User: How does a small protein hold on to a site that mixes greasy side chains, charged groups and strand backbone, when every polar group it buries needs a partner to replace water? The target is a VapC family toxin from a Pontibacter type II toxin-antitoxin system, and the binder has 65 residues.

Target sequence: MKTKGNGIEKTKVPNHFSGYCPLIYFIEGNTAYQAGLKNFFAAFDKGDFAIITSTLTLLEVLVQPMKLNRQDLVEQYKRILSSASGIEILEITSAVACRAAELRAKYKLKTPDSIQVGTALEYEAKYFLTNDVRLSIIKEIKTITPQEL

Starting binder: MKLSKEERRKFLMQMLEFFVEMQNNKNGDKNSKLAKSIIDALFSFVKEPKKGNKKGKVKLFINLI

Predicted complex (target, then binder):
């Protein structure tokens, strides 16, 4: 779907994996979503919250550029995802592994899911943003999942 | 790493677009349902007041896998 909107300055969008950026076009077609995302980034820029993730996320974002022999993108992603202010990539320590094992035993999670939640809990995340609604069964953390309307 | 806040926002947006595209490819559905869902979740998160305990910032773990 192609929709037109203004509110996000168009820079040279890297043609990393598709050559088409559906999220930007969806946002440009809906004023309410433009406002919501703007408020999210404004709160982030103000320092109202910090964003964390795990080195498993780093692994997953690097797979495709490596398959494409785009070492320039690999280095770019590494530089951007390092622990700069407001965004941290956190290590999967032995404490994380133990926590993930507990979660996997309790909820019958696949290993990647248990690692992500285990990391979130060990580093004291208050909220866990996921597009996987099945993870909402985990009672130890408050999930934020998309809901279809 | 010394990137401006604007550059970090643009890269995070590009990462979200990457994961939307990857999920669409898996489902054979390239529409905006996943994008809408991610934006709704982010919007919902910001609408509720978020407060860190003991003077700390609230931490949001983003699971894009």
């Amino acid at each position: 779907m192609k929709t037109k909107g203004n509110g996000i300055e168009k820079t040279k969008v890297p043609n990393h994996f598709s050559g088409y950026c559906p999220l930007i076009y969806f946002i440009e077609g809906n004023t309410a979503y433009q406002a919501g995302l703007k408020n999210f980034f404004a709160a982030f820029d103000k320092g109202d919250f910090a964003i964390i993730t795990s080195t498993l996320t780093l692994l997953e974002v690097l797979v495709q550029p490596m398959k494409l022999n785009r070492q320039d993108l690999v280095e770019q992603y590494k530089r951007i995802l390092s622990s700069a202010s407001g965004i941290e990539i956190l290590e999967i320590t032995s404490a994380v592994a133990c926590r993930a094992a507990e979660l996997r035993a309790k909820y019958k999670l696949k290993t990647p899911d248990s690692i992500q939640v285990g990391t979130a809990l060990e580093y004291e995340a208050k909220y866990f943003l996921t597009n996987d609604v099945r993870l909402s069964i985990i009672k130890e953390i408050k999930t934020i999942t998309p809901q279809e309307l | 790493m010394k990137l401006s806040k604007e550059e970090r926002r643009k890269f995070l947006m590009q990462m979200l677009e990457f994961f939307v595209e990857m999920q669409n490819n898996k489902n054979g559905d390239k529409n905006s349902k996943l994008a809408k869902s991610i934006i709704d979740a982010l919007f919902s998160f910001v609408k509720e007041p978020k407060k860190g305990n003991k003077k700390g910032k609230v931490k949001l773990f983003i699971n894009l896998i």

Model: It has to match both shape and chemistry, here using two helices and a strand. All structures and binding effects discussed here are computed, not measured. Each variant carries swaps in the binder and is compared with the template, the best design so far.

User: Would Q14W, K36W, F43Y and L60M tighten or loosen the grip on the target?

Model: Loosen it, by prediction. In the template, binder K36 hydrogen-bonds to target Y33, and L60 lies against target F49 and Y127. Tryptophan at 36 may disrupt that bond, but the variant has no reliable pose, so no single swap can be blamed.

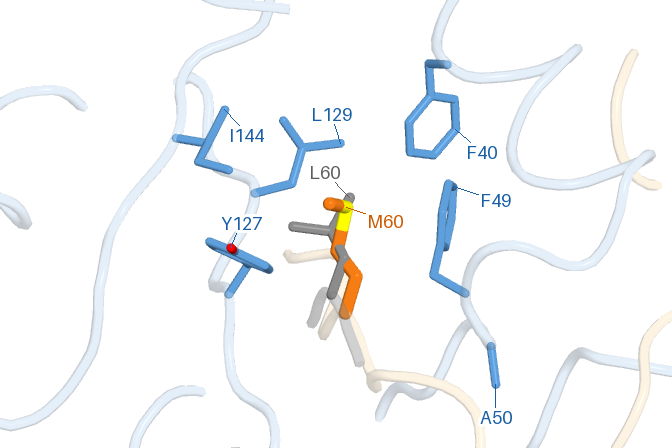
L60M near target F49, Y127 and L129, with the old side chain gray, the new one orange and target residues blue. Each close-up shows one of several predicted models, with close polar atoms joined by dashes; the description keeps to bonds found in a majority of the models.

User: Should I65N be avoided?

Model: Not necessarily; it's predicted to be about neutral. Binder I65, the last residue, touches target L56, E60 and Q116. Asparagine gives up greasy surface, but its placement is uncertain, so the contacts can't explain the tie. The template stays.

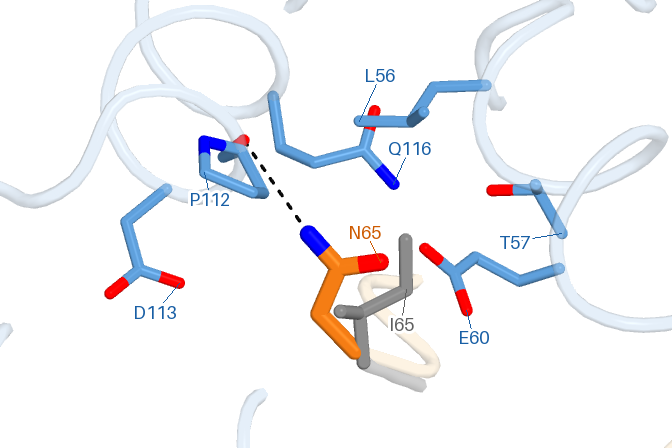
I65N near target L56, E60 and Q116.

User: Does I39M confer improved recognition of the target?

Model: Yes, predicted recognition improves. On the binder's second helix, I39 touches target L23, I27 and Y33. Methionine keeps all three and adds target F26, probably because its longer, flexible chain follows this hydrophobic patch better. I39M enters the template.

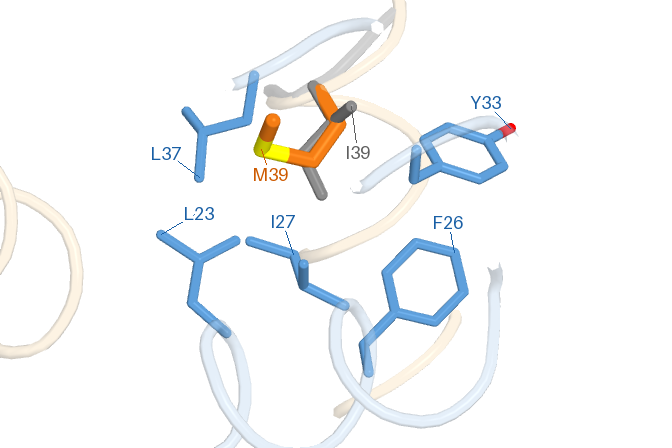
I39M among target L23, F26, I27 and Y33.

User: Is binding impaired by F11S, Q14E, N31I and S37K?

Model: No, it's expected to be preserved. Binder S11 loses phenylalanine's packing on target I80, while E14 picks up that residue. Binder I31 still touches target P22, and K37 adds target L149 to P146. Gains and losses may cancel, and nothing is carried forward.

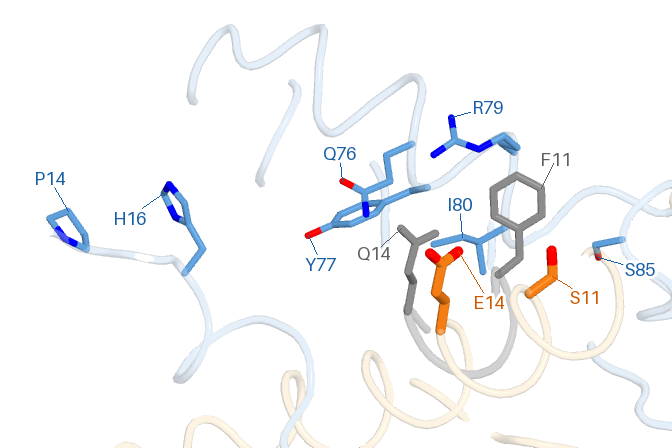
Q14E and F11S near target Y77, R79 and I80.

User: Would F19L, N24P, L42V and P49D strengthen or weaken the hold?

Model: Strengthen it greatly, in the prediction, and the pose shifts. On the binder's first helix, F19 has no lasting contact, whereas L19 meets target L129, T130 and N131. On the second, V42 adds target F49 to F40, and D49 gains a hydrogen bond to target Y127. Binder P24 makes no lasting contact. Smaller side chains may let the helices seat better, though the credit can't be divided. All four join the template.

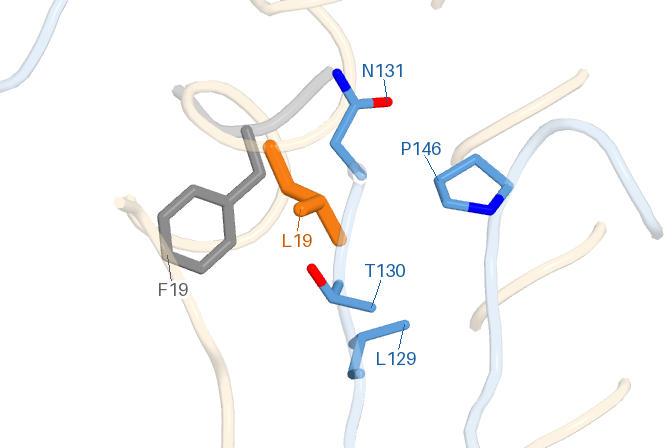
F19L near target L129, T130 and N131, with the old binder laid onto the new pose.

User: Should E7R, R9W, F18Y and D49N be avoided?

Model: As a set, yes; predicted binding drops sharply, with no dependable pose. Binder E7 forms a salt bridge with target R79, and binder R9 with target D45. Arginine at 7 would face a like charge and tryptophan at 9 has no charge to offer, which may explain the drop.

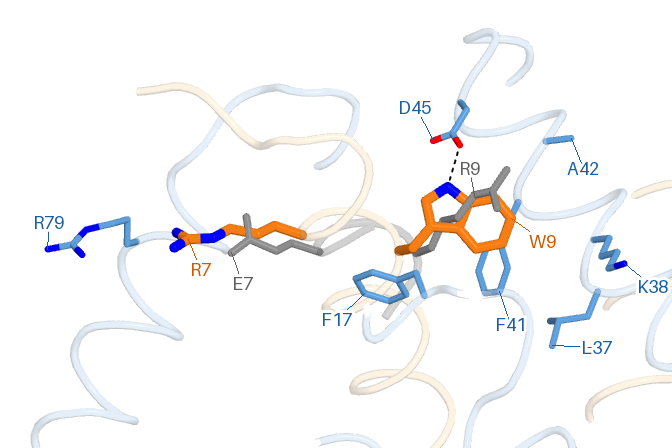
R9W and E7R near target F41, D45 and R79.

User: Do M1K, E21R, K59R and L64K improve recognition?

Model: No, computed recognition worsens greatly, and the binder's position becomes uncertain. Binder E21 hydrogen-bonds to target H16, K59 to the backbone of target Y123, and L64 rests on target F17 and T57. Reversing the charge at 21 and putting a charge on that greasy contact at 64 are both plausible costs.

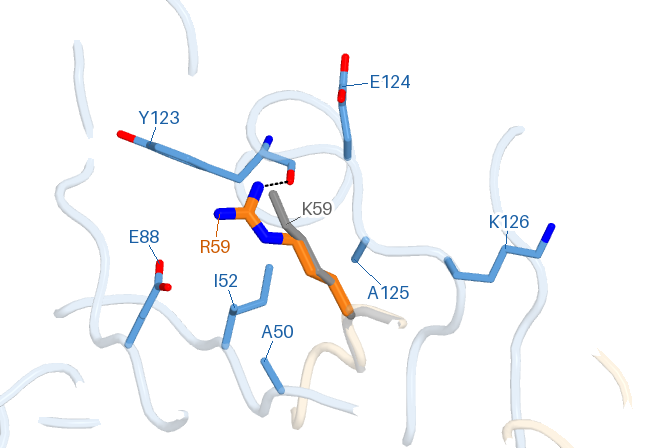
K59R near target Y123, E124 and K126.

User: Is binding impaired by R9G alone?

Model: Yes, severely, according to the prediction. Binder R9 lies against target F41 while pairing its charge with target D45. Glycine does neither, and it also tends to destabilize helices. This lone swap shows that position 9 matters, though the lost contacts and the looser helix could both contribute.

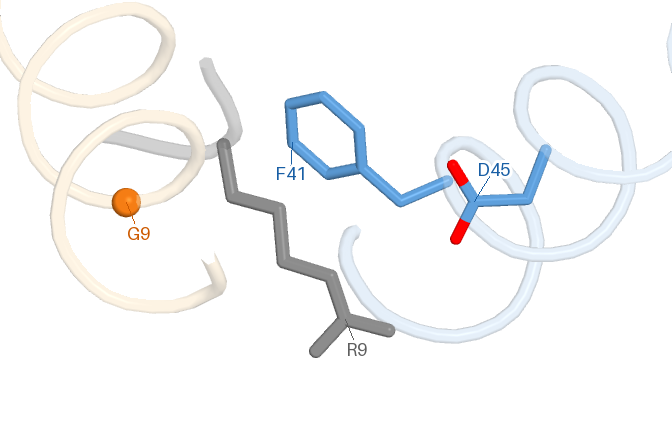
R9G beside target F41 and D45.

User: Would E7F, R9K, K26M and L64Y tighten or loosen the grip?

Model: Loosen it considerably, the prediction says, leaving no trustworthy pose. Lysine keeps the charge at binder position 9, but F7 can't form the salt bridge to target R79, and Y64 may crowd target F17 and T57. Whether lysine alone could replace arginine remains open.

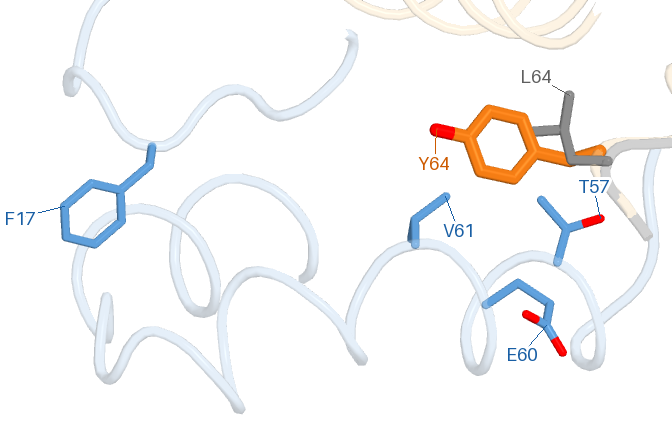
L64Y near target F17, T57 and V61.

User: Should V42I, K57I, K59F and F61V be avoided?

Model: Together, yes; modelled binding falls steeply and no clear pose emerges. On the binder's strand, F61 fills a pocket lined by target I52, T119, A120 and F128, which valine would probably leave partly empty. Phenylalanine at 59 also lacks lysine's side-chain donor for the backbone of target Y123.

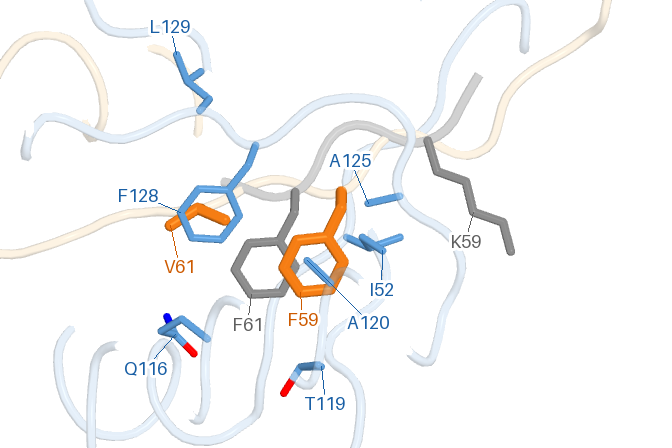
K59F and F61V near target I52, A120 and F128, with the variant laid onto the earlier design's pose.

User: Do L3K, F43Y, K50E and F61Y confer improved recognition?

Model: No, it's predicted to be much worse. Binder K3 loses leucine's contacts with target R79, I80 and S83, E50 puts a negative charge near target D48, and Y43 loses target A43. Binder Y61 stays in the pocket and gains hydrogen bonds to target Q116 and the S54 backbone. Those may not repay burying a hydroxyl, or the other swaps may outweigh them.

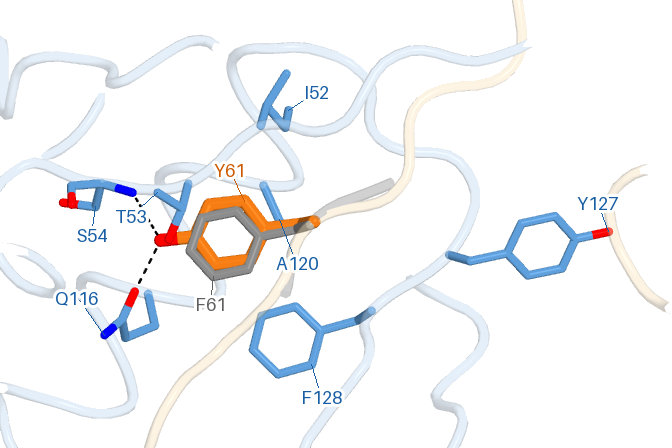
F61Y among target I52, S54, Q116 and F128.

User: Is binding impaired by K33F, F43L, F45E and V46K?

Model: Yes, predicted binding is impaired, and the pose moves. Binder E45 and K46 form salt bridges with target K142 and D48, but give up hydrophobic contacts with target I144 and F49. Neither F33 nor L43 holds a contact. Exposed salt bridges compete with water, so they may be poor compensation.

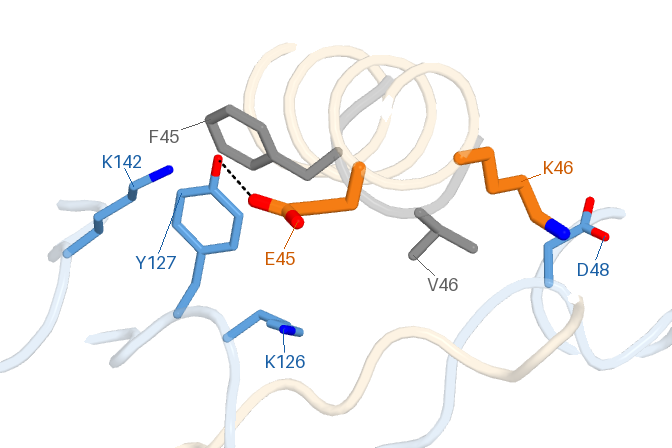
F45E and V46K near target D48, Y127 and K142, with the old binder laid onto the new pose.

User: Would K5P, Q14E, V58P and I65S firm up or relax the grip?

Model: Relax it, as modelled. Binder V58 makes backbone hydrogen bonds with target D48 and A50; proline has no backbone NH, and the D48 bond disappears. Binder P5 loses target D45, E14 loses target F17 and C21, and S65 loses target L56 while bonding to Q116. Weaker strand pairing is one likely contributor.

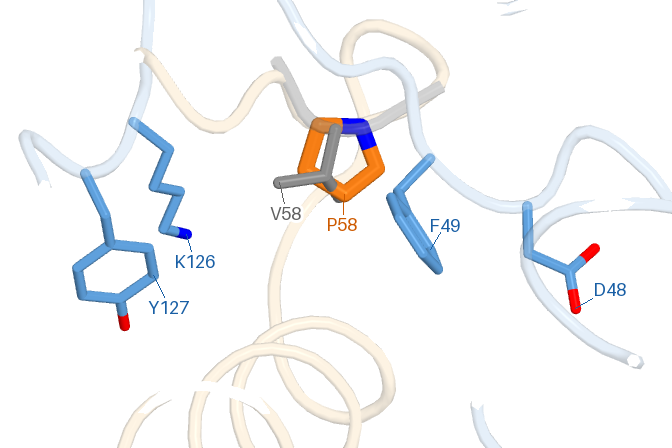
V58P near target D48, F49 and Y127.

User: Should K10F, E17K, V42R and K57G be avoided?

Model: Yes, this combination is expected to cut binding sharply, and its pose is unresolved. Binder E17 hydrogen-bonds to the backbone of target L23, an acceptor role lysine's side chain can't fill. Binder R42 would put a bulky charge where valine meets target F40 and F49. Either could be costly.

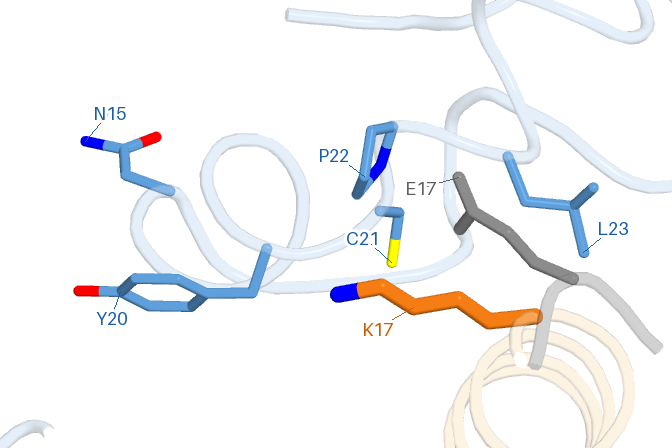
E17K near target C21, P22 and L23.

User: Does M39E improve recognition?

Model: No, predicted recognition deteriorates badly, with no credible pose. In the current template, binder M39 sits against target L37 and F40. Glutamate would probably have to shed water there without a countercharge. Together with the isoleucine comparison, this suggests a position that wants a flexible hydrophobic chain.

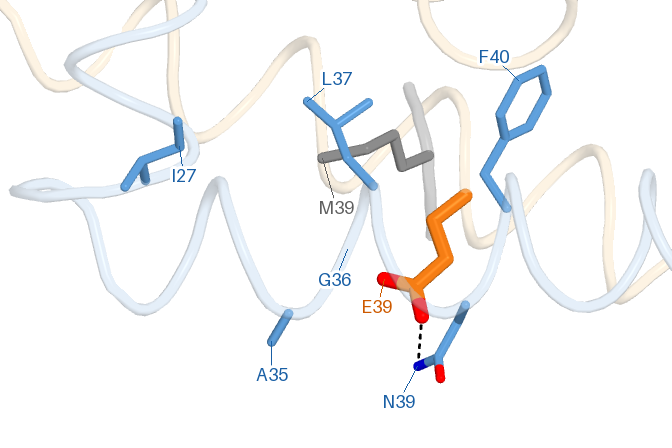
M39E near target I27, L37 and F40.

User: Is binding impaired by M13D, L19V, F43K and K59I?

Model: Yes, heavily in the prediction, and the binder finds no definite placement. Binder M13 nestles among target L23, I24, L37 and F41, an unwelcoming setting for aspartate. Binder V19 may fall short of target L129, and I59 can't keep the side-chain bond to target Y123. Their separate costs are unknown.

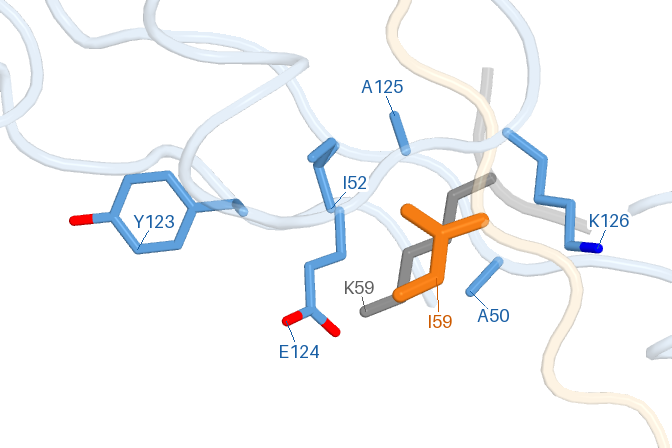
K59I near target I52, Y123 and A125.

User: Would N25G, K26L, F43Y and L60F tighten or loosen the grip?

Model: Tighten it, the prediction indicates. Binder F60 keeps leucine's backbone bonds to target A50 and I52 and its contacts with target Y127 and L129, while adding target F49 and I144. Binder Y43 touches target N39 and A43 as before, and loop positions 25 and 26 stay off the interface. Fuller packing at 60 is a plausible cause, though it isn't isolated. All four enter the template, including F43Y, which also appears in losing sets.

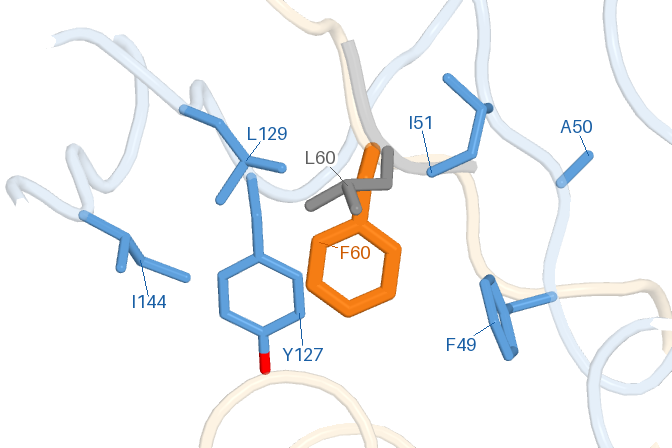
L60F among target F49, Y127, L129 and I144.

User: Should L12S, D29Y, L34G and F61G be avoided?

Model: As a group, yes; computed binding plunges and no pose is convincing. Binder L12 touches target F40, F44 and I51, L34 touches target P146, and F61 occupies the pocket by target F128. Shrinking all three likely strips away much of the buried hydrophobic surface.

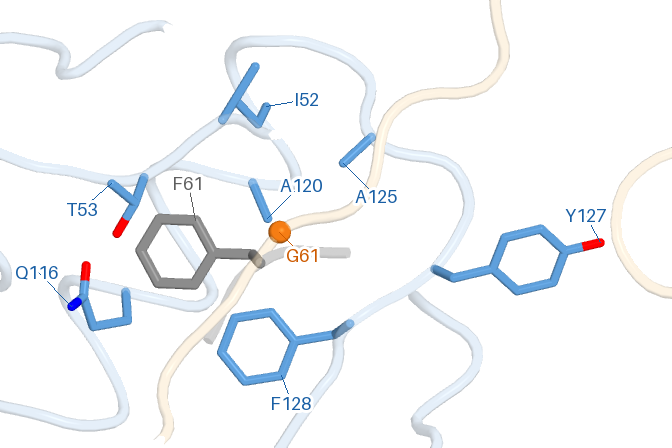
F61G among target I52, A120 and F128.

User: Does R9G improve recognition on this template?

Model: No, predicted recognition is again much worse. Glycine only grazes target F41 and loses the salt bridge to target D45. The bridge from binder E7 to target R79 also goes, suggesting that the effect spreads along the first helix.

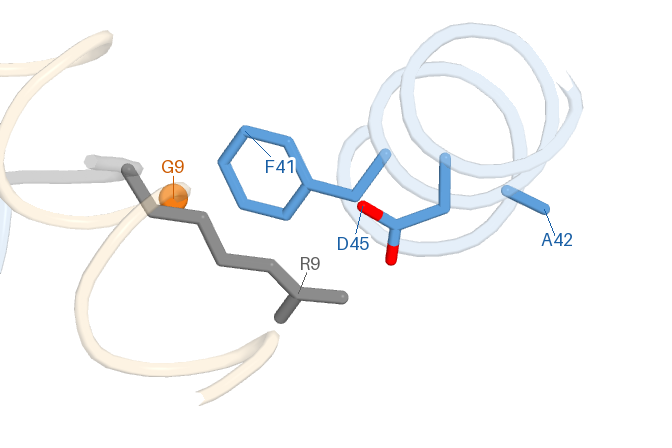
R9G near target F41, A42 and D45.

User: Which design comes out best overall?

Model: The template carrying F19L, N24P, N25G, K26L, I39M, L42V, F43Y, P49D and L60F. It is predicted to bind far better than the start, with a confidently modelled interface.

Final binder: MKLSKEERRKFLMQMLEFLVEMQPGLNGDKNSKLAKSIMDAVYSFVKEDKKGNKKGKVKFFINLI

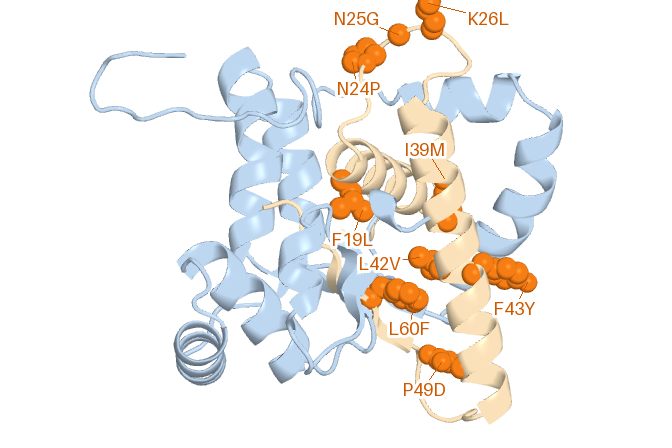
The whole final complex, with the target pale blue, the binder pale orange and side chains that differ from the start as orange spheres.

User: What does this target want from a binder?

Model: The predictions favor a binder strand, residues 58 to 63, that pairs its backbone with the target's on both sides, around A50 and I52 and around Y127 and L129. Binder F60 and F61 supply aromatic bulk, and K59 a hydrogen-bond donor.

On the helices, they favor hydrophobic side chains at binder positions 12, 13, 19, 39, 42 and 45, covering target L23, F40, F41, F49, L129 and I144. Useful charges appear to be binder R9 opposite target D45 and binder E7 opposite target R79.

Single swaps give the firmest guidance: keep arginine over glycine at 9, and choose methionine over isoleucine or glutamate at 39. Combined swaps argue more tentatively against charges on greasy patches, like charges side by side, proline in the strand, shrinking F61, and trading hydrophobic packing for exposed salt bridges.